# Fitting a minibinder to a GRF-type zinc finger protein

The surface this binder covers combines a helical region, where hydrophobic and charged side chains mingle, with neighbouring strands that carry tryptophans. It belongs to a zinc finger GRF-type domain-containing protein from Triticeae.

Target sequence, possibly a single domain: MSASSSSHGCGRPFIPLIDCPGACGSFVMKHVSSTEDHPGWVYYRCPSHGNGCNFWHWEREYVAILVNKKFLTGANVVDAIGWSEDRREELERHNEQRRSKDEIY

Starting binder: SLIRRIRRLIRKFRRLLARAQRHLAAVIAAGMPPEAPPGSPPVEPPATQVRSLRELIRVLERLLVEVLNA

In silico complex, binder last:
């Protein structure tokens, strides 16, 4: 039985927005990339990025920062890391399929 | 169980790390920059991928120890 049918994506784990670790005084903001190279990839950045703050991370890396700084603990750590890796794999598969079709001789 | 899930993730990330290290080596051999300039488009360069996977493994290993000692 494939009880895993619940993998439809509604189970996004809790990934909180934090105060930017830089001295900019802003919360980090979540974005979804629309670039040709990384369509649909989620990233987190400081709103003041480029204006004295360089905080900018893809979702998997942002989750690692949350865990390292102890904003996530216990089962939430495993849920967030596991989900973000599964999402990264899905996005990479789509990108690899796209690149293979666009291969130039 | 939580322990089993953590161990599974560590094994997965170690496999991904080995792949990323091979990709990084290939990028370097081709004379390409292993890191993107600051403020670059949302891409993940091979060196950044290696670094992030190492950090994820370290975090999970630390968590595993904490859970086993609970």

The 70-residue binder meets the target with two helices and their connecting loop. Helix 1 lies along target Val78, Gly82 and Glu85, helix 2 covers target Ala64, Val67 and Ile81, and the loop reaches target Trp56 and Trp58.

All structures and effects on binding here are computed, not measured. Each round makes one or two substitutions in the running best binder and is compared against it.

## Round 1

Do p.Phe13His and p.Leu56Glu together compromise binding?

Prediction: Yes, modelled binding suffers, and the start remains the running best.

Binder Phe13, in helix 1, rests against target Ile81 and Glu85, while binder Leu56, in helix 2, meets target Ala64 and Ile81. Polar replacements probably suit this largely hydrophobic patch poorly, but the variant cannot be placed reliably, and neither substitution can be blamed alone.

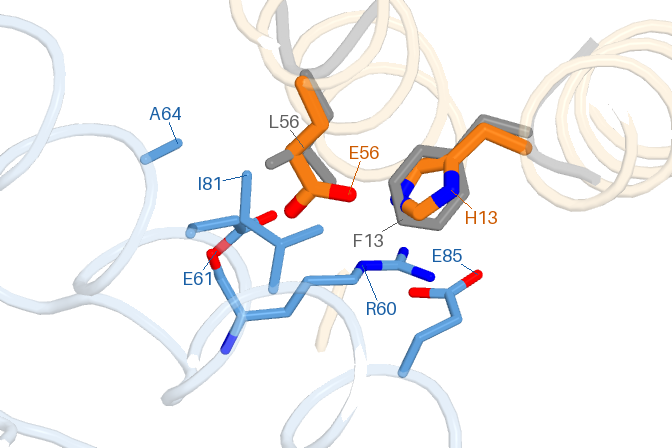
Binder p.Phe13His and p.Leu56Glu near target Ala64, Ile81 and Glu85, with old side chains grey, new ones orange and target residues blue. The close-ups each come from a single predicted structure, whose polar contacts are dashed; a bond that most other predictions lack is treated as absent in the text.

## Round 2

Does p.Pro42Gly make the binder–target association less stable?

Prediction: No, it is expected to become far more stable. This is the new running best.

In the binder's loop, Pro42 lies against target Trp56 and Trp58. Glycine only grazes these and target His38, but binder Pro41 now settles onto target Trp56, and binder Leu63 onto target Gly74. Removing proline's backbone constraint may let the loop sit more comfortably.

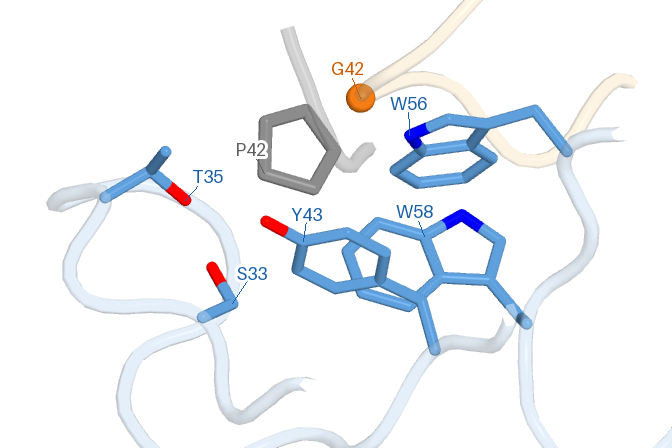
Binder p.Pro42Gly beside target Trp56 and Trp58.

## Round 3

Is p.Leu53Tyr a favourable change for binding the target?

Prediction: Yes, it is computed to be favourable and is carried forward.

Leu53, in binder helix 2, hardly reaches target Arg60. Tyrosine both packs against that arginine and hydrogen-bonds to it, as a ring bearing a hydroxyl can. This plausibly explains the gain, although other contacts rearrange too: binder Leu2 picks up target Ala75, while binder Leu56 leaves target Ala64.

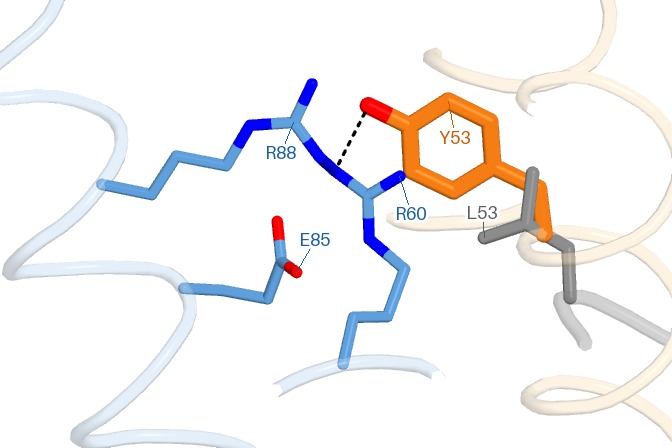
Binder p.Leu53Tyr with target Arg60, Glu85 and Arg88.

## Round 4

Does p.Ser52Tyr compromise binding?

Prediction: No, modelled binding is about the same. The running best keeps serine.

Binder Ser52, in helix 2, hydrogen-bonds to target Arg60. Tyrosine trades that bond for packing against target Arg60 and Ala64, while the binder's loop loses contacts with target Trp41 and Trp58. The gains and losses seem to cancel.

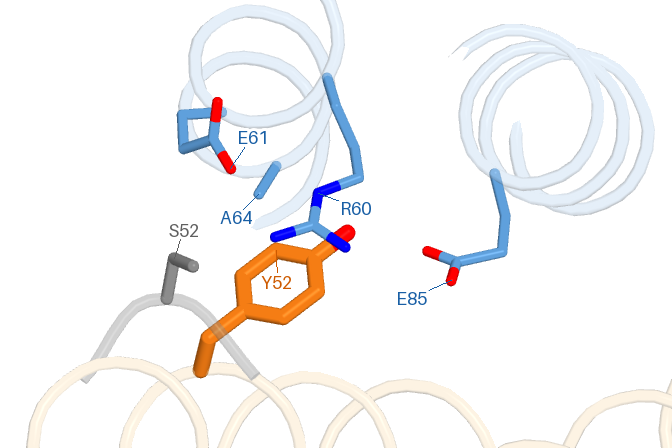
Binder p.Ser52Tyr near target Arg60 and Ala64.

## Round 5

Do p.Gln49Asp and p.Glu66Tyr make the association less stable?

Prediction: Yes, computed stability falls sharply, and both are dropped.

Both sit in binder helix 2. Position 49 only brushes target Arg60 before and after, and position 66 goes from skimming target Lys70 to having no lasting partner. These marginal contacts do not explain so large a loss.

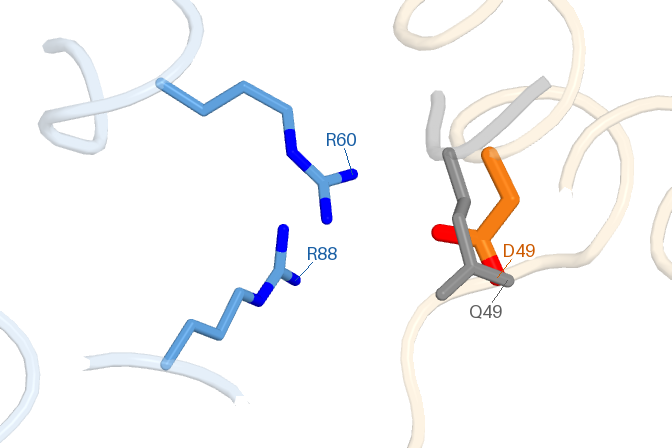
Binder p.Gln49Asp with target Arg60 and Arg88.

## Round 6

Is pairing p.Leu9Asn with p.Glu44Lys favourable for binding?

Prediction: No, the pair is expected to be highly unfavourable and is discarded.

Binder Leu9, in helix 1, touches target Val78. Glu44, in the binder's loop, lies against target Trp41 and Trp58 and forms salt bridges with target Arg60 and Arg88. The variant has no dependable modelled placement. Lost hydrophobic packing and a lysine facing arginines are both plausible causes.

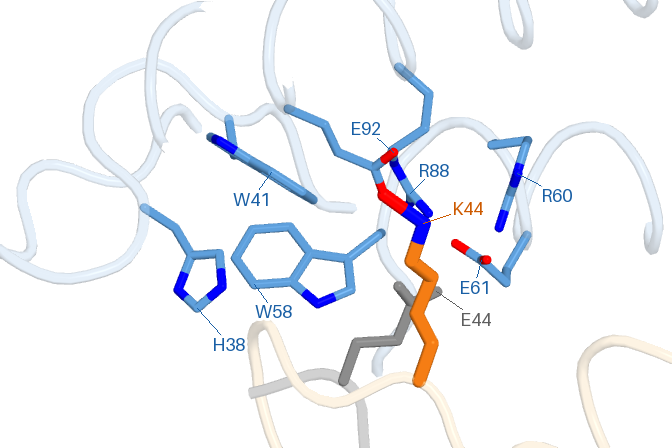
Binder p.Glu44Lys among target Trp41, Trp58, Arg60 and Arg88.

## Round 7

Does p.Val59Lys compromise binding?

Prediction: Yes, predicted binding is severely compromised, so valine stays.

Val59, in binder helix 2, makes a hydrophobic contact with target Val67. A long, charged lysine is probably costly to bury there, though where this variant would sit on the target is uncertain.

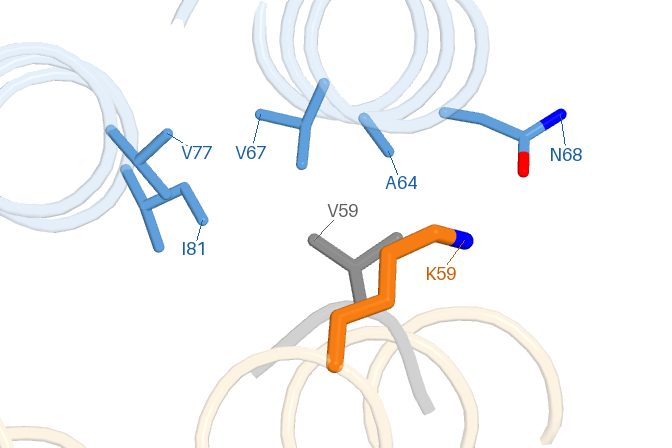
Binder p.Val59Lys near target Ala64, Val67 and Asn68.

## Round 8

Does p.Glu44Leu make the association less stable?

Prediction: Yes, the modelled complex is far less stable, and glutamate is retained.

Leucine keeps this loop position against target Trp58 but gives up target Trp41 and the salt bridges to target Arg60 and Arg88. Binder Leu9 also slips off target Val78. The negative charge appears to supply something hydrophobic packing cannot replace.

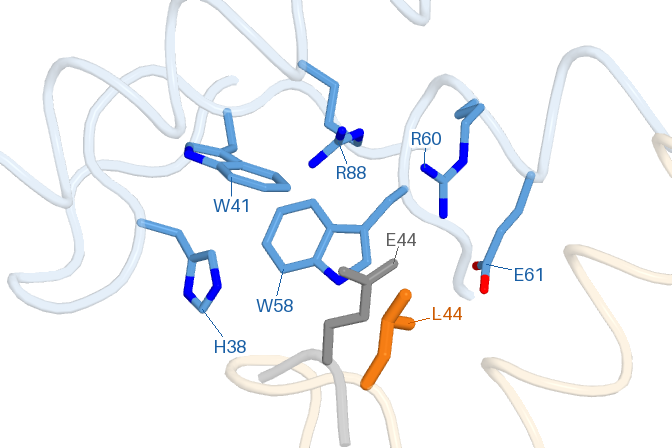
Binder p.Glu44Leu with target Trp58, Arg60 and Arg88.

## Round 9

Is p.Leu16Lys a favourable change for binding?

Prediction: Yes, computed binding improves, and lysine joins the running best.

Leu16, in binder helix 1, has no consistent contact with the target. Lysine forms salt bridges with target Glu85 and Glu89 and packs against the latter. A long, positive side chain seems to turn an idle position into a partner for this acidic stretch.

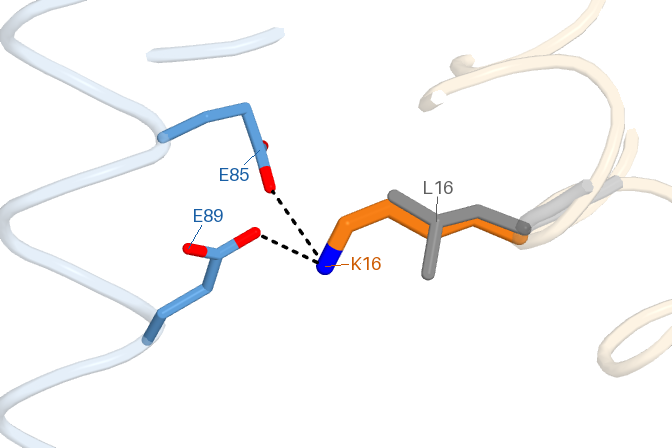
Binder p.Leu16Lys beside target Glu85 and Glu89.

## Round 10

Does p.Ile6Val compromise binding?

Prediction: No, binding is expected to be about the same. The running best is unchanged.

Binder Ile6, in helix 1, leans on target Val78. Valine, one carbon smaller, scarcely reaches it. The loss may be tolerated because binder Leu2 and Leu9 also cover that residue.

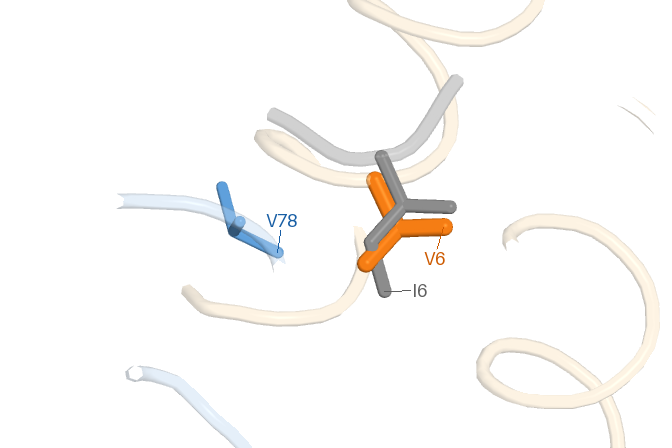
Binder p.Ile6Val next to target Val78.

## Round 11

Does p.Val43Leu make the association less stable?

Prediction: No, computed stability is much the same, and valine stays.

With either side chain, this binder loop residue hydrogen-bonds to target Trp58 through its backbone. That probably explains why a modest side-chain change matters so little.

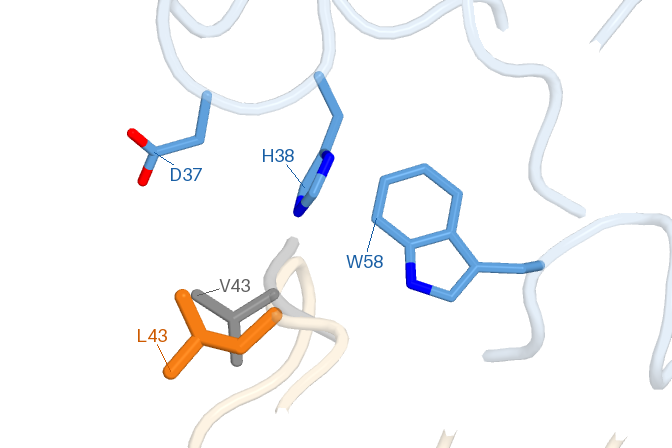
Binder p.Val43Leu near target Asp37, His38 and Trp58.

## Round 12

Would p.Leu60Tyr be favourable for binding?

Prediction: No, it is modelled as unfavourable and is set aside.

Binder Leu60, in helix 2, sits against target Ile81. Tyrosine keeps that contact, adds target Ala64 and Val67, and hydrogen-bonds to the Ala64 backbone. However, the binder shifts, losing helix 1 contacts with target Ala75 and Val78 and the loop's backbone bond to target Trp58. The ring may be too bulky for the original fit.

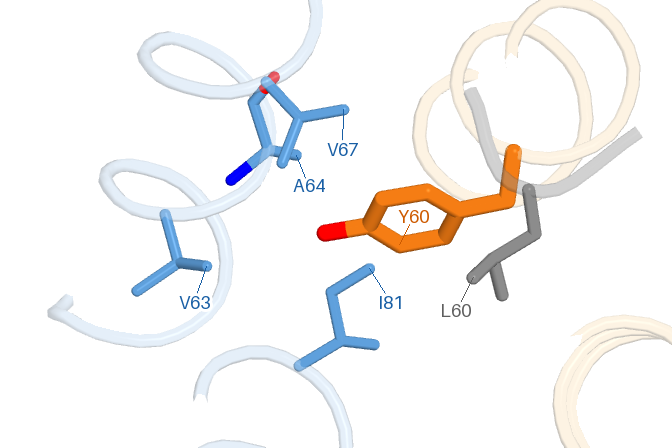
Binder p.Leu60Tyr among target Ala64, Val67 and Ile81.

## Round 13

Does p.Glu44Ile compromise binding?

Prediction: Yes, predicted binding weakens, so the running best keeps glutamate.

Like leucine at this loop position, isoleucine touches target Trp58 but cannot form salt bridges with target Arg60 and Arg88. Hydrogen bonds from binder Val43 to target Trp58 and from binder Glu55 to target Asn68 also disappear. Again, the missing charge is the likely problem.

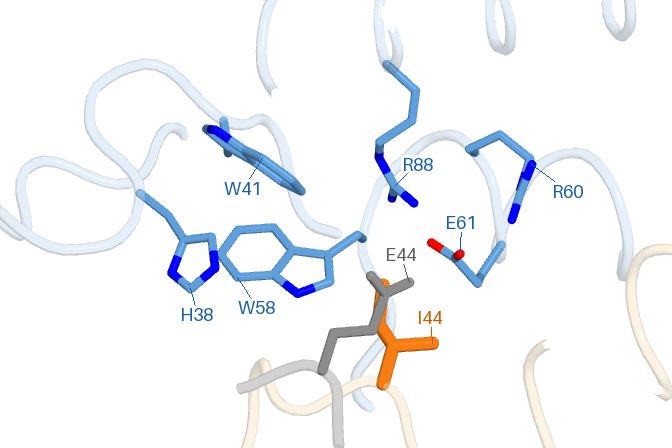
Binder p.Glu44Ile with target Trp58, Arg60 and Arg88.

## Round 14

Does p.Arg19Lys make the association less stable?

Prediction: No, modelled stability is about level, and arginine remains.

Neither side chain holds a steady target contact from this position in binder helix 1, and the charge is conserved. Binder Tyr53 gains a hydrogen bond to target Glu85, without evident benefit.

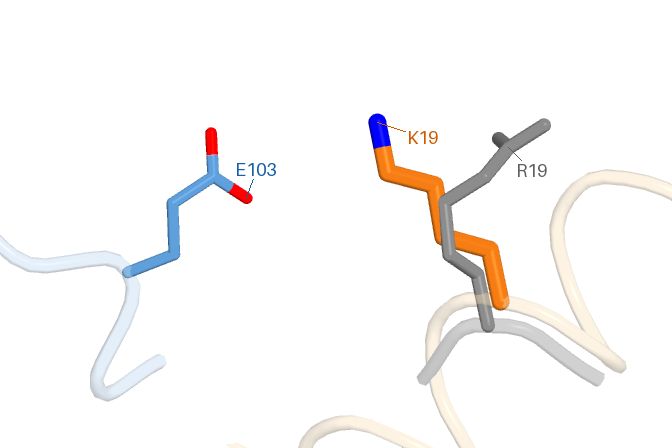
Binder p.Arg19Lys with target Glu103.

## Round 15

Is p.Gly42Tyr a favourable change for binding?

Prediction: It is expected to be neutral, neither helpful nor harmful. Glycine stays.

Where glycine skims the surface, tyrosine presses against target Tyr43 and Trp56, while binder Val43 loses its backbone bond to target Trp58. Since tiny and large residues fare alike here, the gain in round 2 probably reflects removing proline from the loop more than making room.

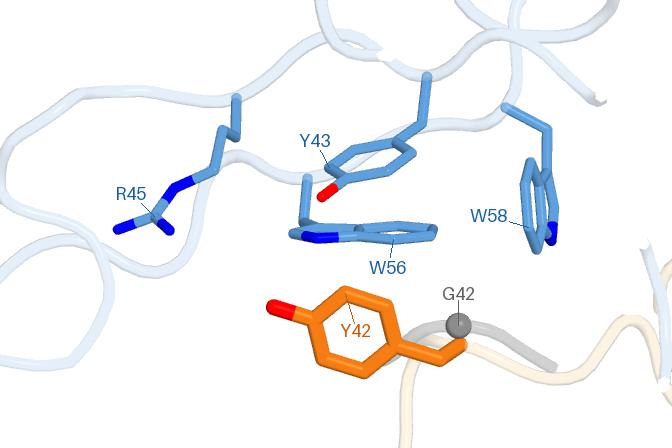
Binder p.Gly42Tyr near target Tyr43, Trp56 and Trp58.

## Round 16

Does p.Leu56Phe compromise binding?

Prediction: Yes, computed binding is much worse, and leucine is kept.

Binder Leu56, in helix 2, now lies against target Arg60 and Ile81. Phenylalanine adds target Val63 and Ala64, but helix 1 loses contacts with target Ala75 and Val78, and binder Ser52 loses its hydrogen bond to target Arg60. As in round 12, extra bulk in the centre seems to cost contacts elsewhere.

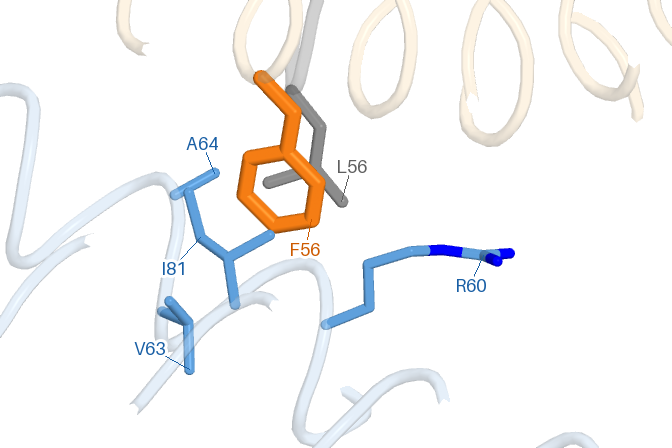
Binder p.Leu56Phe among target Arg60, Val63, Ala64 and Ile81.

## Round 17

Do p.Lys12Arg and p.Thr48Arg make the association less stable?

Prediction: No, it is modelled as more stable, and both enter the running best.

In binder helix 1, Arg12 preserves lysine's salt bridges with target Asp86 and Glu89 and adds packing against target Glu85. In helix 2, Arg48 forms a salt bridge with target Glu61, which threonine only brushes. Together these may outweigh the losses, which include binder Val43's backbone bond, but their separate contributions are unknown.

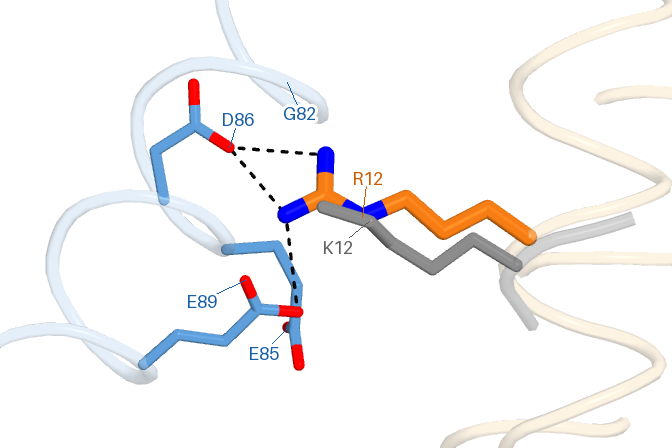
Binder p.Lys12Arg beside target Glu85, Asp86 and Glu89.

## What this target wants

The best design of the series carries p.Lys12Arg, p.Leu16Lys, p.Pro42Gly, p.Thr48Arg and p.Leu53Tyr, and is predicted to bind far better than the start.

Final binder: SLIRRIRRLIRRFRRKLARAQRHLAAVIAAGMPPEAPPGSPGVEPPARQVRSYRELIRVLERLLVEVLNA

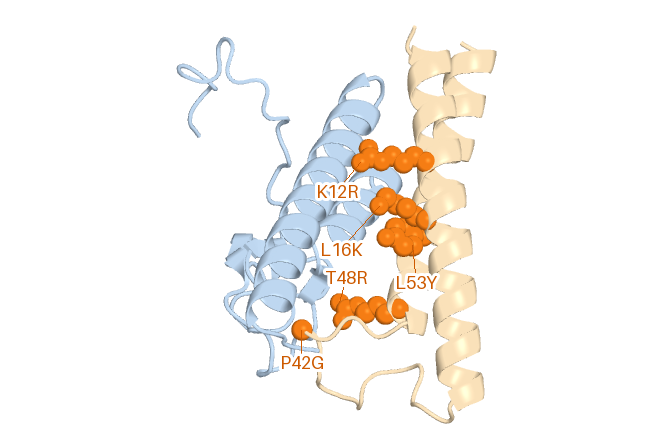
The final complex, with the target pale blue, the binder pale orange and side chains that differ from the start as orange spheres.

The predictions favour a hydrophobic centre, with binder Leu2, Ile6, Leu9 and Phe13 covering target Val78 and Ile81, and binder Leu56, Val59, Leu60 and Leu63 covering target Val67, Val77 and Ile81.

Around it, they favour complementary polar chemistry: positive side chains at binder positions 12 and 16, and perhaps 48, facing target acids, glutamate at 44 facing target Arg60 and Arg88, and tyrosine at 53 against target Arg60.

Binder positions 6, 19 and 43 appear to tolerate conservative changes. The predictions argue against proline at 42, aliphatic replacements for Glu44, lysine at 59, and bulky aromatic rings at 56 or 60, even when those rings add local contacts.